Side-chain changes in a minibinder against staphylobilin-producing heme oxygenase

A helix lying across this site on the bacterial staphylobilin-producing heme oxygenase has several kinds of chemistry to satisfy. It meets charged side chains on a target helix, a mostly hydrophobic patch of sheet, and a long loop that mixes aromatic rings, charges and exposed backbone.

The target sequence: MYLTINRFKVRPGQEAAFEEIWQNRESKLPDMDGFVEFHLFRGATTEEATIYLSHTLWRDKAAFDGWAKSQNFRGSHKGVRDHGTIYLGPPELEIYDSVQRISAKG

The starting minibinder, 73 residues long: DVNTIIAILLYLAGNLYLYVAEQVPPSYLDRVDKAMERFEKAAEKANEKNIEELKRDFQEFVAEQYSIKKRSQ

This is the structural model for those sequences.
């Protein structure tokens, strides 16, 4: 398992605007080979930021590689925009290999 | 693995591109888009033999995007 995380720093008070953009997007993730799971987590709000983590779980590195190379980044910003009022910086990428997985009993 | 390096650099470039495109007035979007297009084309040509060139292209892309943002402010 290969985990990719984007860490977003959202300006305090802009949480609804951020969540609306992400919840209204059309995601192609369910169609990608080797896609396992996606979660968007909201952390506690501080005076500096509300941190969000997008957790995308892939079967392996090759699945992520294929997805990253297939992205049309220039086409994806054509929606509703908020000129500089949501984000406090570019997302920070973190990557992890799974070394243990424990699941709930079904 | 060279394919994973290319993928990571594209993803980092895409993340920065989206951030800068959101930060600049519409009159600067063409500049932001063209910088991203140049980097995407460089990534398409990248392979094991020239991967260090792509890494330098990425550093230049990052500098260009922040320069565009700064001038737009």
């Amino acid at each position: 398992m290969y985990l990719t995380i984007n860490r977003f720093k959202v300006r305090p008070g802009q949480e609804a605007a951020f969540e609306e953009i992400w919840q209204n997007r059309e995601s192609k993730l369910p169609d990608m080979d080797g896609f396992v799971e996606f979660h968007l987590f909201r952390g506690a709000t501080t005076e500096e930021a509300t941190i969000y983590l997008s957790h995308t779980l892939w079967r392996d590195k090759a699945a992520f590689d294929g997805w990253a190379k297939s992205q049309n980044f220039r086409g994806s910003h054509k929606g509703v925009r908020d000129h500089g009022t949501i984000y406090l910086g570019p997302p920070e990428l973190e990557i992890y290999d799974s070394v243990q997985r424990i699941s709930a009993k079904g | 693995d060279v394919n994973t390096i290319i993928a990571i650099l594209l993803y980092l470039a895409g993340n920065l591109y989206l951030y800068v495109a959101e930060q600049v007035p519409p009159s600067y979007l063409d500049r932001v888009d063209k910088a991203m297009e140049r980097f995407e084309k460089a990534a398409e040509k990248a392979n094991e033999k020239n991967i260090e060139e792509l890494k330098r292209d990425f550093q230049e892309f990052v500098a260009e995007q922040y320069s565009i943002k700064k001038r737009s402010q």

All structures here were computer models, and every effect on binding was predicted from them rather than measured. In each round a script altered the incumbent, the best design so far, and the variant was compared with it.

The first round made E22A in the binder's first helix. Glu22 had sat against the like-charged target Asp82 and shared a backbone hydrogen bond with target Gly84. The variant was predicted to perform on par with the incumbent and was not kept. Ala22 touched target Val80, while binder Ala21 lost its backbone bond to target Arg81. Any relief from charge repulsion may have been offset by lost contacts.

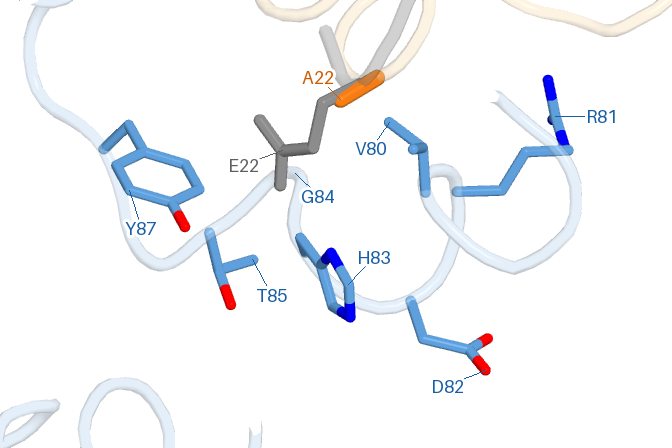
E22A, with the old side chain in gray, the new one in orange, and target residues including Val80, Asp82 and Gly84 in blue. In every panel, a dashed line is a polar contact in that particular model; the description keeps to bonds found in a majority of the models.

Next came N15Y/Y17H. Binder Asn15 had hydrogen-bonded to target Asn6 and touched Pro91, while binder Tyr17 had lain against target Phe73, Arg74 and His77, bonding to the histidine. The prediction was a large setback. Tyr15 reached target Phe8 and Phe73 but gave up the hydrogen bond, and His17 only grazed the tyrosine's former partners. Either loss could have been responsible.

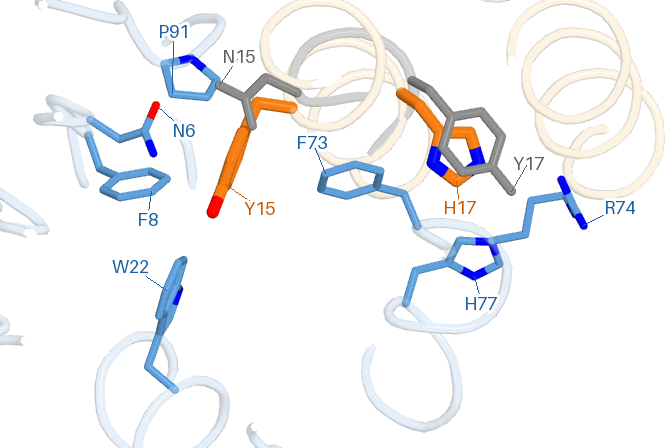
N15Y/Y17H among target Asn6, Phe8, Phe73, Arg74, His77 and Pro91.

Then there was N3Y/E22L. Binder Asn3 had hydrogen-bonded to target Lys69, and binder Glu22 lay by target Asp82 and Gly84. Together the changes hurt predicted binding. Tyr3 scarcely reached the target, while Leu22 settled against target His77, Val80 and Tyr87. The new packing apparently did not repay the lost polar contacts, though the two changes could not be separated.

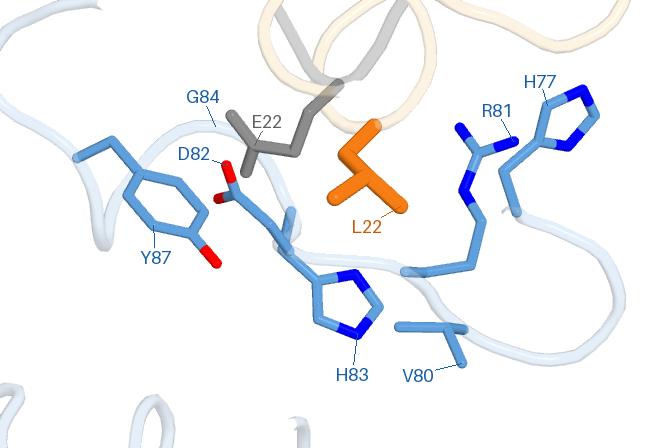
E22L with target His77, Val80, Asp82, Gly84 and Tyr87.

L10V shortened a first-helix leucine that had rested on target Lys69. Against the target, the modelled variant did about as well as the incumbent, which stayed. Val10 only brushed target Ala68 and Phe73, and binder Asn3 and Asn15 lost their hydrogen bonds. Binder Ala7 picked up contact with target Lys69, perhaps compensating in part.

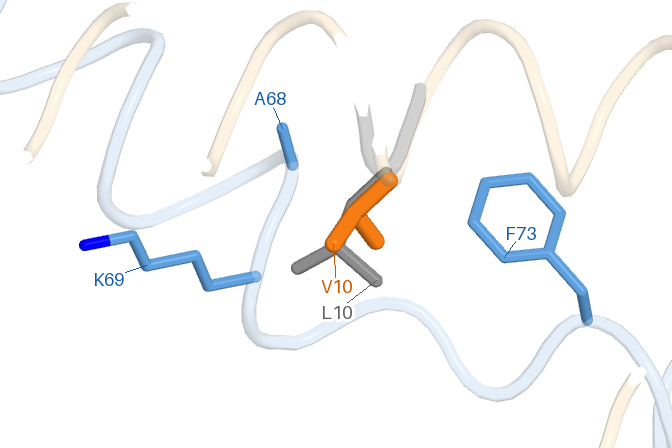
L10V beside target Ala68, Lys69 and Phe73.

Y19F/E40D altered both contacting helices. Binder Tyr19 had covered target Tyr87, Gly89 and Pro90, and binder Glu40 had formed a salt bridge with target Arg74. The computed verdict was an improvement, and both changes were carried forward. Phe19 kept the ring's contacts and added target Leu88, whereas Asp40 lost the bridge. Binder Asn15 and Glu22 gained hydrogen bonds to the backbone of target Pro91 and Ile86, respectively. The first helix may have seated better along the loop, but neither change could be credited alone.

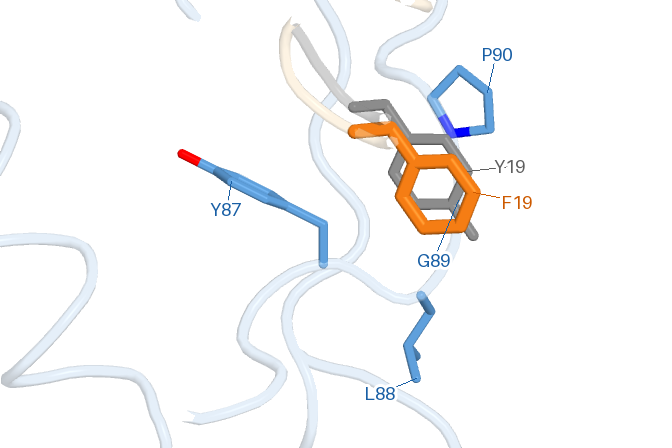
Y19F against target Tyr87, Leu88, Gly89 and Pro90.

The next case was L18F, at a binder leucine that now leaned on target Tyr87. It weakened binding in the prediction. Phe18 found no lasting partner, although binder Tyr11 recovered a hydrogen bond to target Asn6 that had disappeared in the previous round. Despite the aromatic surroundings, a rigid ring probably fitted this space less well than leucine.

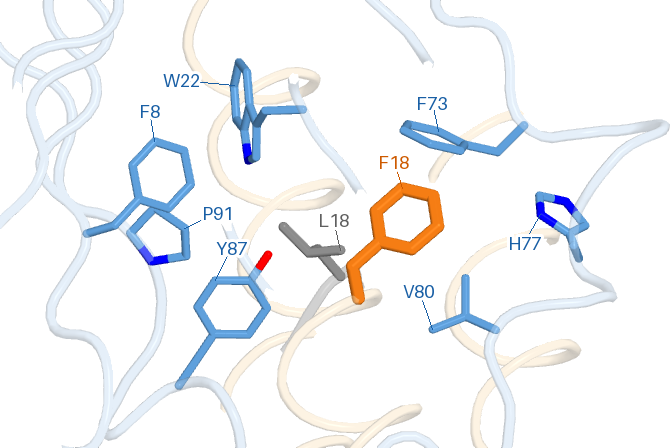
L18F with target Phe8, Trp22, Phe73 and Tyr87.

E44W replaced a glutamate on the binder's second helix that had no consistent contact with the target. This variant was predicted to perform far worse than the incumbent. It could not be placed on the target with confidence, so there were no contacts to explain the result. Trading a charge for a large hydrophobic ring might have disturbed the binder itself, but that is conjecture.

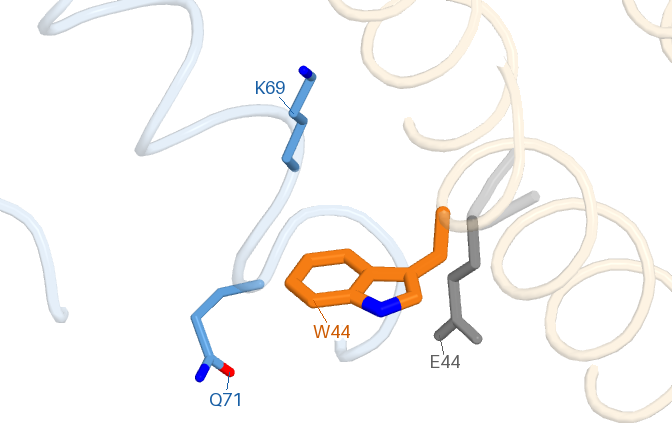
E44W, drawn with target Lys69 and Gln71.

Q23T changed a first-helix glutamine that had only skimmed target Thr85 and Tyr87. The modelled result was a severe setback. Thr23 touched target Gly84, but binder Glu22 lost both its packing and its hydrogen bond with target Ile86, and binder Leu18 left target Tyr87. Threonine branches close to the backbone and suits helices poorly, so it may have unsettled its neighbours.

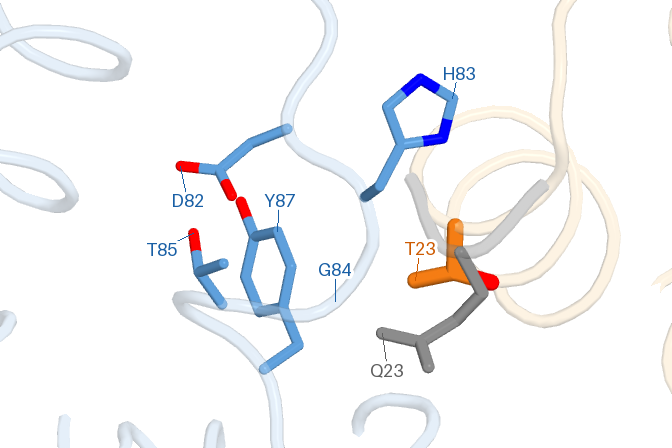
Q23T near target Gly84, Thr85 and Tyr87.

The run turned to M36W, at a second-helix methionine with no persistent target contact in the incumbent. The change was computed to hurt binding. Trp36 lay against target Phe73 and Arg74, but binder Asn15 lost its hydrogen bonds to target Asn6 and Pro91, and binder Leu18 again left target Tyr87. The bulky ring seemed to buy local contact by displacing the first helix.

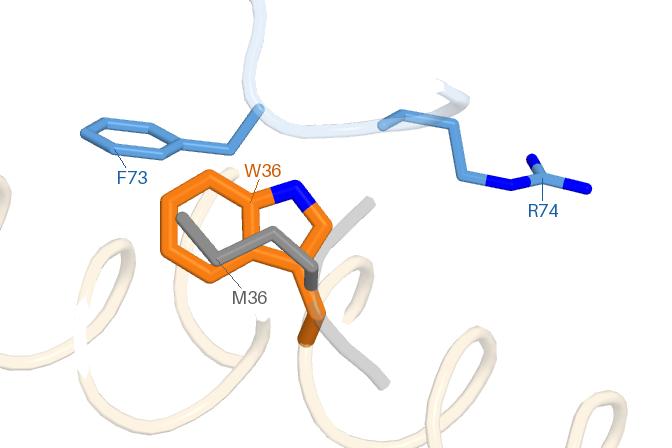
M36W beside target Phe73 and Arg74.

P26T replaced a second-helix proline that had no regular partner on the target. Its predicted performance roughly matched the incumbent's, so proline was retained. Thr26 made only glancing contact with target Gly79 and the other contacts held, suggesting that this position contributed little to the interface.

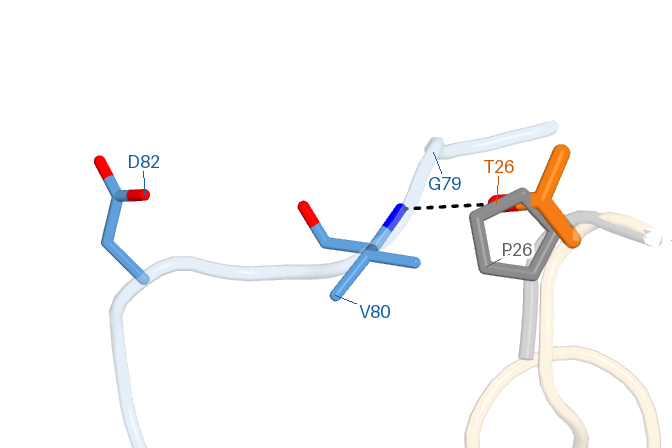
P26T with target Gly79, Val80 and Asp82.

Y11Q removed a first-helix ring that had packed against target Asn6, Phe64 and Leu93. The prediction was an improvement, and the variant became the incumbent. Gln11 itself kept only the contact with target Leu93. Elsewhere, binder Tyr17 bonded to the backbone of target Phe73, binder Leu18 reached target Trp22, and binder Asp33 bonded to target His77. A slimmer, more flexible side chain plausibly let the rest of the binder settle in.

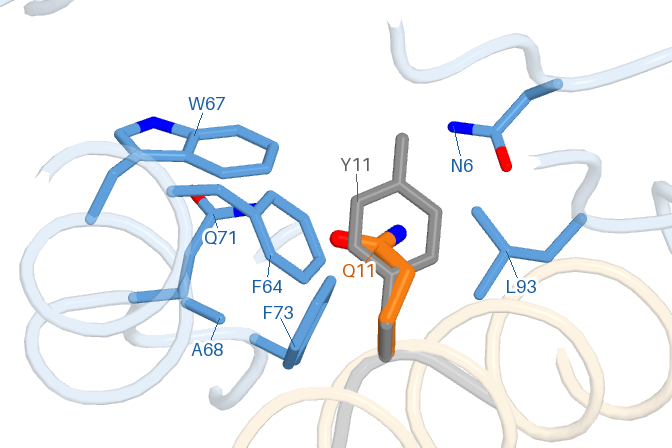
Y11Q among target Asn6, Phe64, Trp67 and Leu93.

E22D followed, shortening a binder glutamate that had bonded to the backbone of target Gly84, Thr85 and Ile86 and touched Tyr87. It helped predicted binding and was carried forward. Asp22 formed a salt bridge with target Arg81, packed along target Thr85 to Tyr87, and hydrogen-bonded to the backbone of target Ile86 and Tyr87. Since alanine had earlier matched glutamate, the gain probably came from where the shorter side chain held its carboxylate, more than from charge alone.

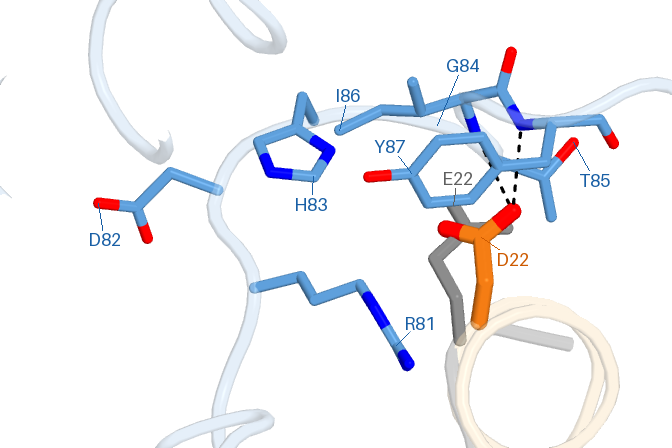
E22D with target Arg81, Gly84, Thr85, Ile86 and Tyr87.

F19Y restored the hydroxyl to the binder ring lying across target Tyr87 to Pro90. In the models it performed level with the incumbent, and Phe19 stayed. Tyr19 covered the same stretch, so the hydroxyl seemed to matter little. That was a reason not to credit the earlier joint gain to Y19F, although the surrounding design had since changed.

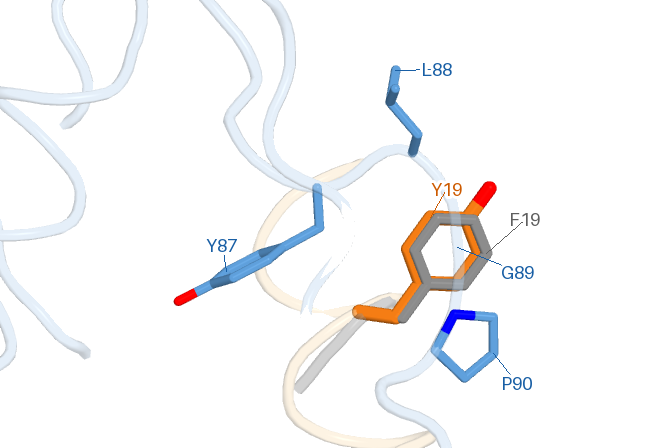
F19Y against target Tyr87, Leu88, Gly89 and Pro90.

L12K put a charge where binder Leu12 had touched target Leu93. It came out neutral in the prediction and was not adopted. Lys12 held no stable contact, but binder Ile8 now met target Leu93 and binder Leu16 met target Pro90. These neighbouring hydrophobic residues may have made up for the loss.

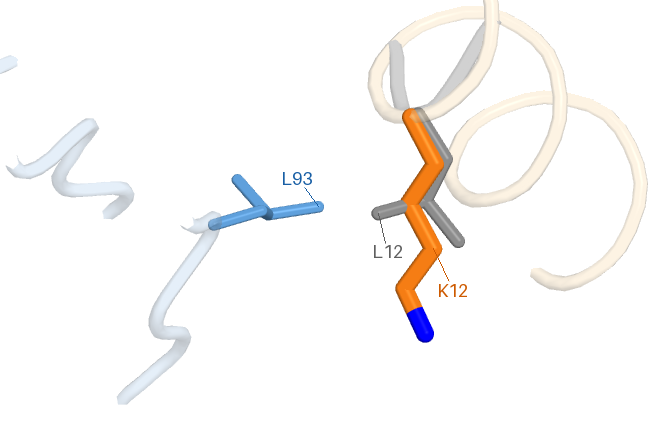
L12K beside target Leu93.

Then came N15Q, lengthening the binder amide that had bonded to target Asn6 and to the backbone of target Pro91. Predicted binding suffered. Gln15 kept the bond to target Asn6 and packed against Pro91 and Leu93, but the backbone bond was gone, and binder Phe19 lost touch with target Leu88. The extra methylene probably carried the amide beyond the spot where it could serve both partners.

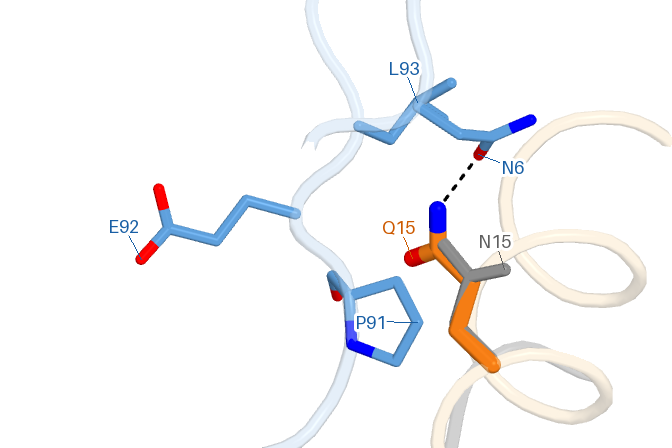
N15Q with target Asn6, Pro91, Glu92 and Leu93.

D22P/E37R replaced two binder acids. Asp22 had engaged target Arg81 and the loop from Thr85 to Tyr87, while binder Glu37 had rested on target Arg74. The pair amounted to a predicted setback. Pro22 touched target Val80, His83 and Gly84 without the aspartate's polar bonds, and Arg37 had no settled contact. Loss of the carboxylate at 22, distortion of the helix by proline and repulsion between the arginines were all possible causes.

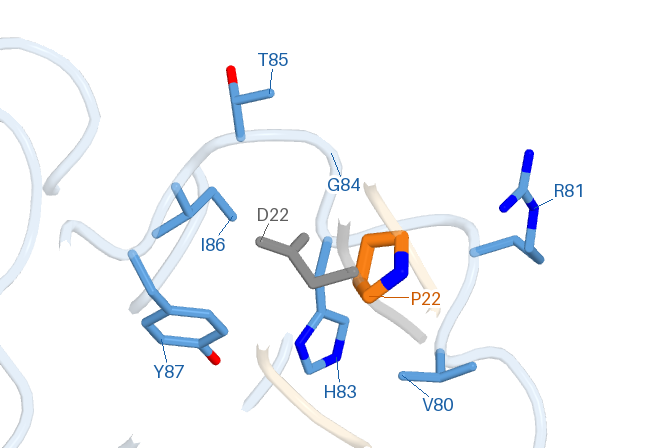
D22P with target Val80, Arg81, His83, Gly84 and Tyr87.

In N3D/D33E, the binder residues at issue were Asn3, which had touched target Asp65 and bonded to Lys69, and Asp33, which had bonded to target His77. The pair left computed binding essentially unchanged and was not kept. Asp3 formed a salt bridge with target Lys69, while Glu33 lost the histidine and merely skirted target Phe73 to Gly75. A gain and a loss may have cancelled, or both may have been small.

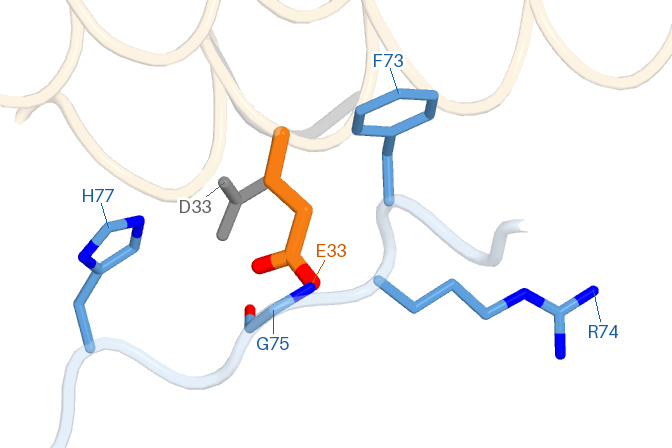
D33E near target Phe73, Arg74, Gly75 and His77.

L18Y/L29A exchanged binder Leu18, which had contacted target Tyr87, and binder Leu29, which had contacted target His77 and Gly79. Against the target, the variant was predicted to fare far worse than the incumbent. Neither new side chain made more than marginal contact, and binder Tyr17 lost its bond to target His77. The result agreed with L18F in suggesting that a ring fitted poorly at 18, though trimming Leu29 could have contributed as much or more.

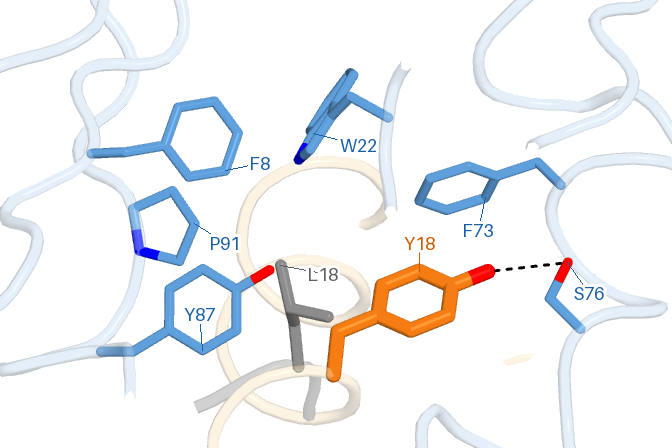
L18Y among target Trp22, Phe73, Ser76 and Tyr87.

F19I substituted a branched aliphatic side chain for the binder ring spanning target Tyr87 to Pro90. The computed outcome was a large setback. Ile19 reached target Pro91 but lost Leu88, and binder Asp22 lost its packing against target Ile86 and its bond to the backbone of target Tyr87. Given that phenylalanine and tyrosine had been interchangeable, this stretch seemed to need a flat ring, which may also have steadied the neighbouring polar contacts.

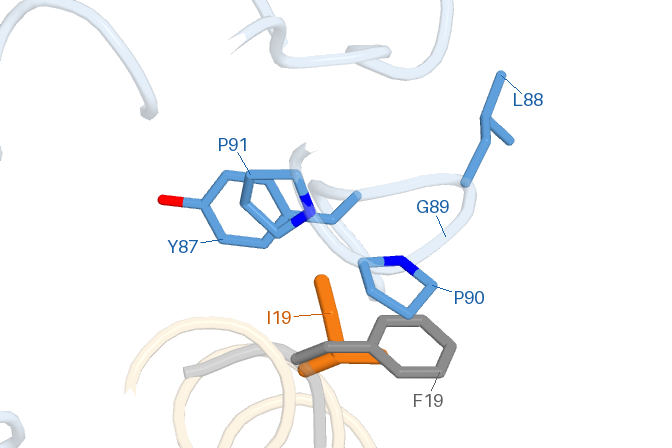
F19I against target Tyr87, Leu88, Gly89, Pro90 and Pro91.

The best design overall carried Y11Q/Y19F/E22D/E40D. It was predicted to bind far better than the start, and its interface was modelled with confidence.

Its sequence: DVNTIIAILLQLAGNLYLFVADQVPPSYLDRVDKAMERFDKAAEKANEKNIEELKRDFQEFVAEQYSIKKRSQ

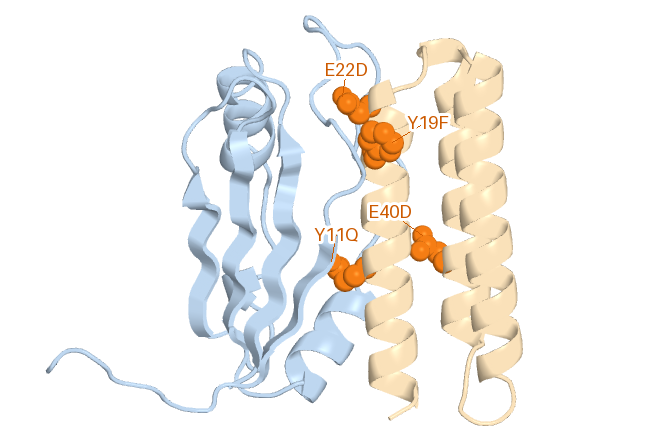
The whole final complex, with the target in pale blue, the binder in pale orange, and the side chains that differ from the start as orange spheres.

Taken together, the predictions favored a binder whose first helix matched the target's long loop and adjoining sheet closely in size and shape. Binder position 22 did best with a short acid that reached target Arg81 and the backbone of Ile86 and Tyr87. Binder position 19 needed an aromatic ring over target Tyr87 to Pro90, and position 15 an asparagine linking target Asn6 to the backbone of Pro91. On the same helix, leucine was preferred to a ring at 18, and glutamine to tyrosine at 11. Binder Tyr17, Leu29 and Asp33 gathered around target His77, but they, like binder position 40, were varied only alongside other changes, so their individual worth remained uncertain.

Binder positions 10, 12 and 26 tolerated the substitutions tried. The predictions argued against longer side chains at 15, isoleucine at 19, threonine at 23 and tryptophan at 36 or 44, even where the original residue hardly touched the target. Above all, they favored keeping the hydrogen bonds to the target's backbone over adding hydrophobic bulk.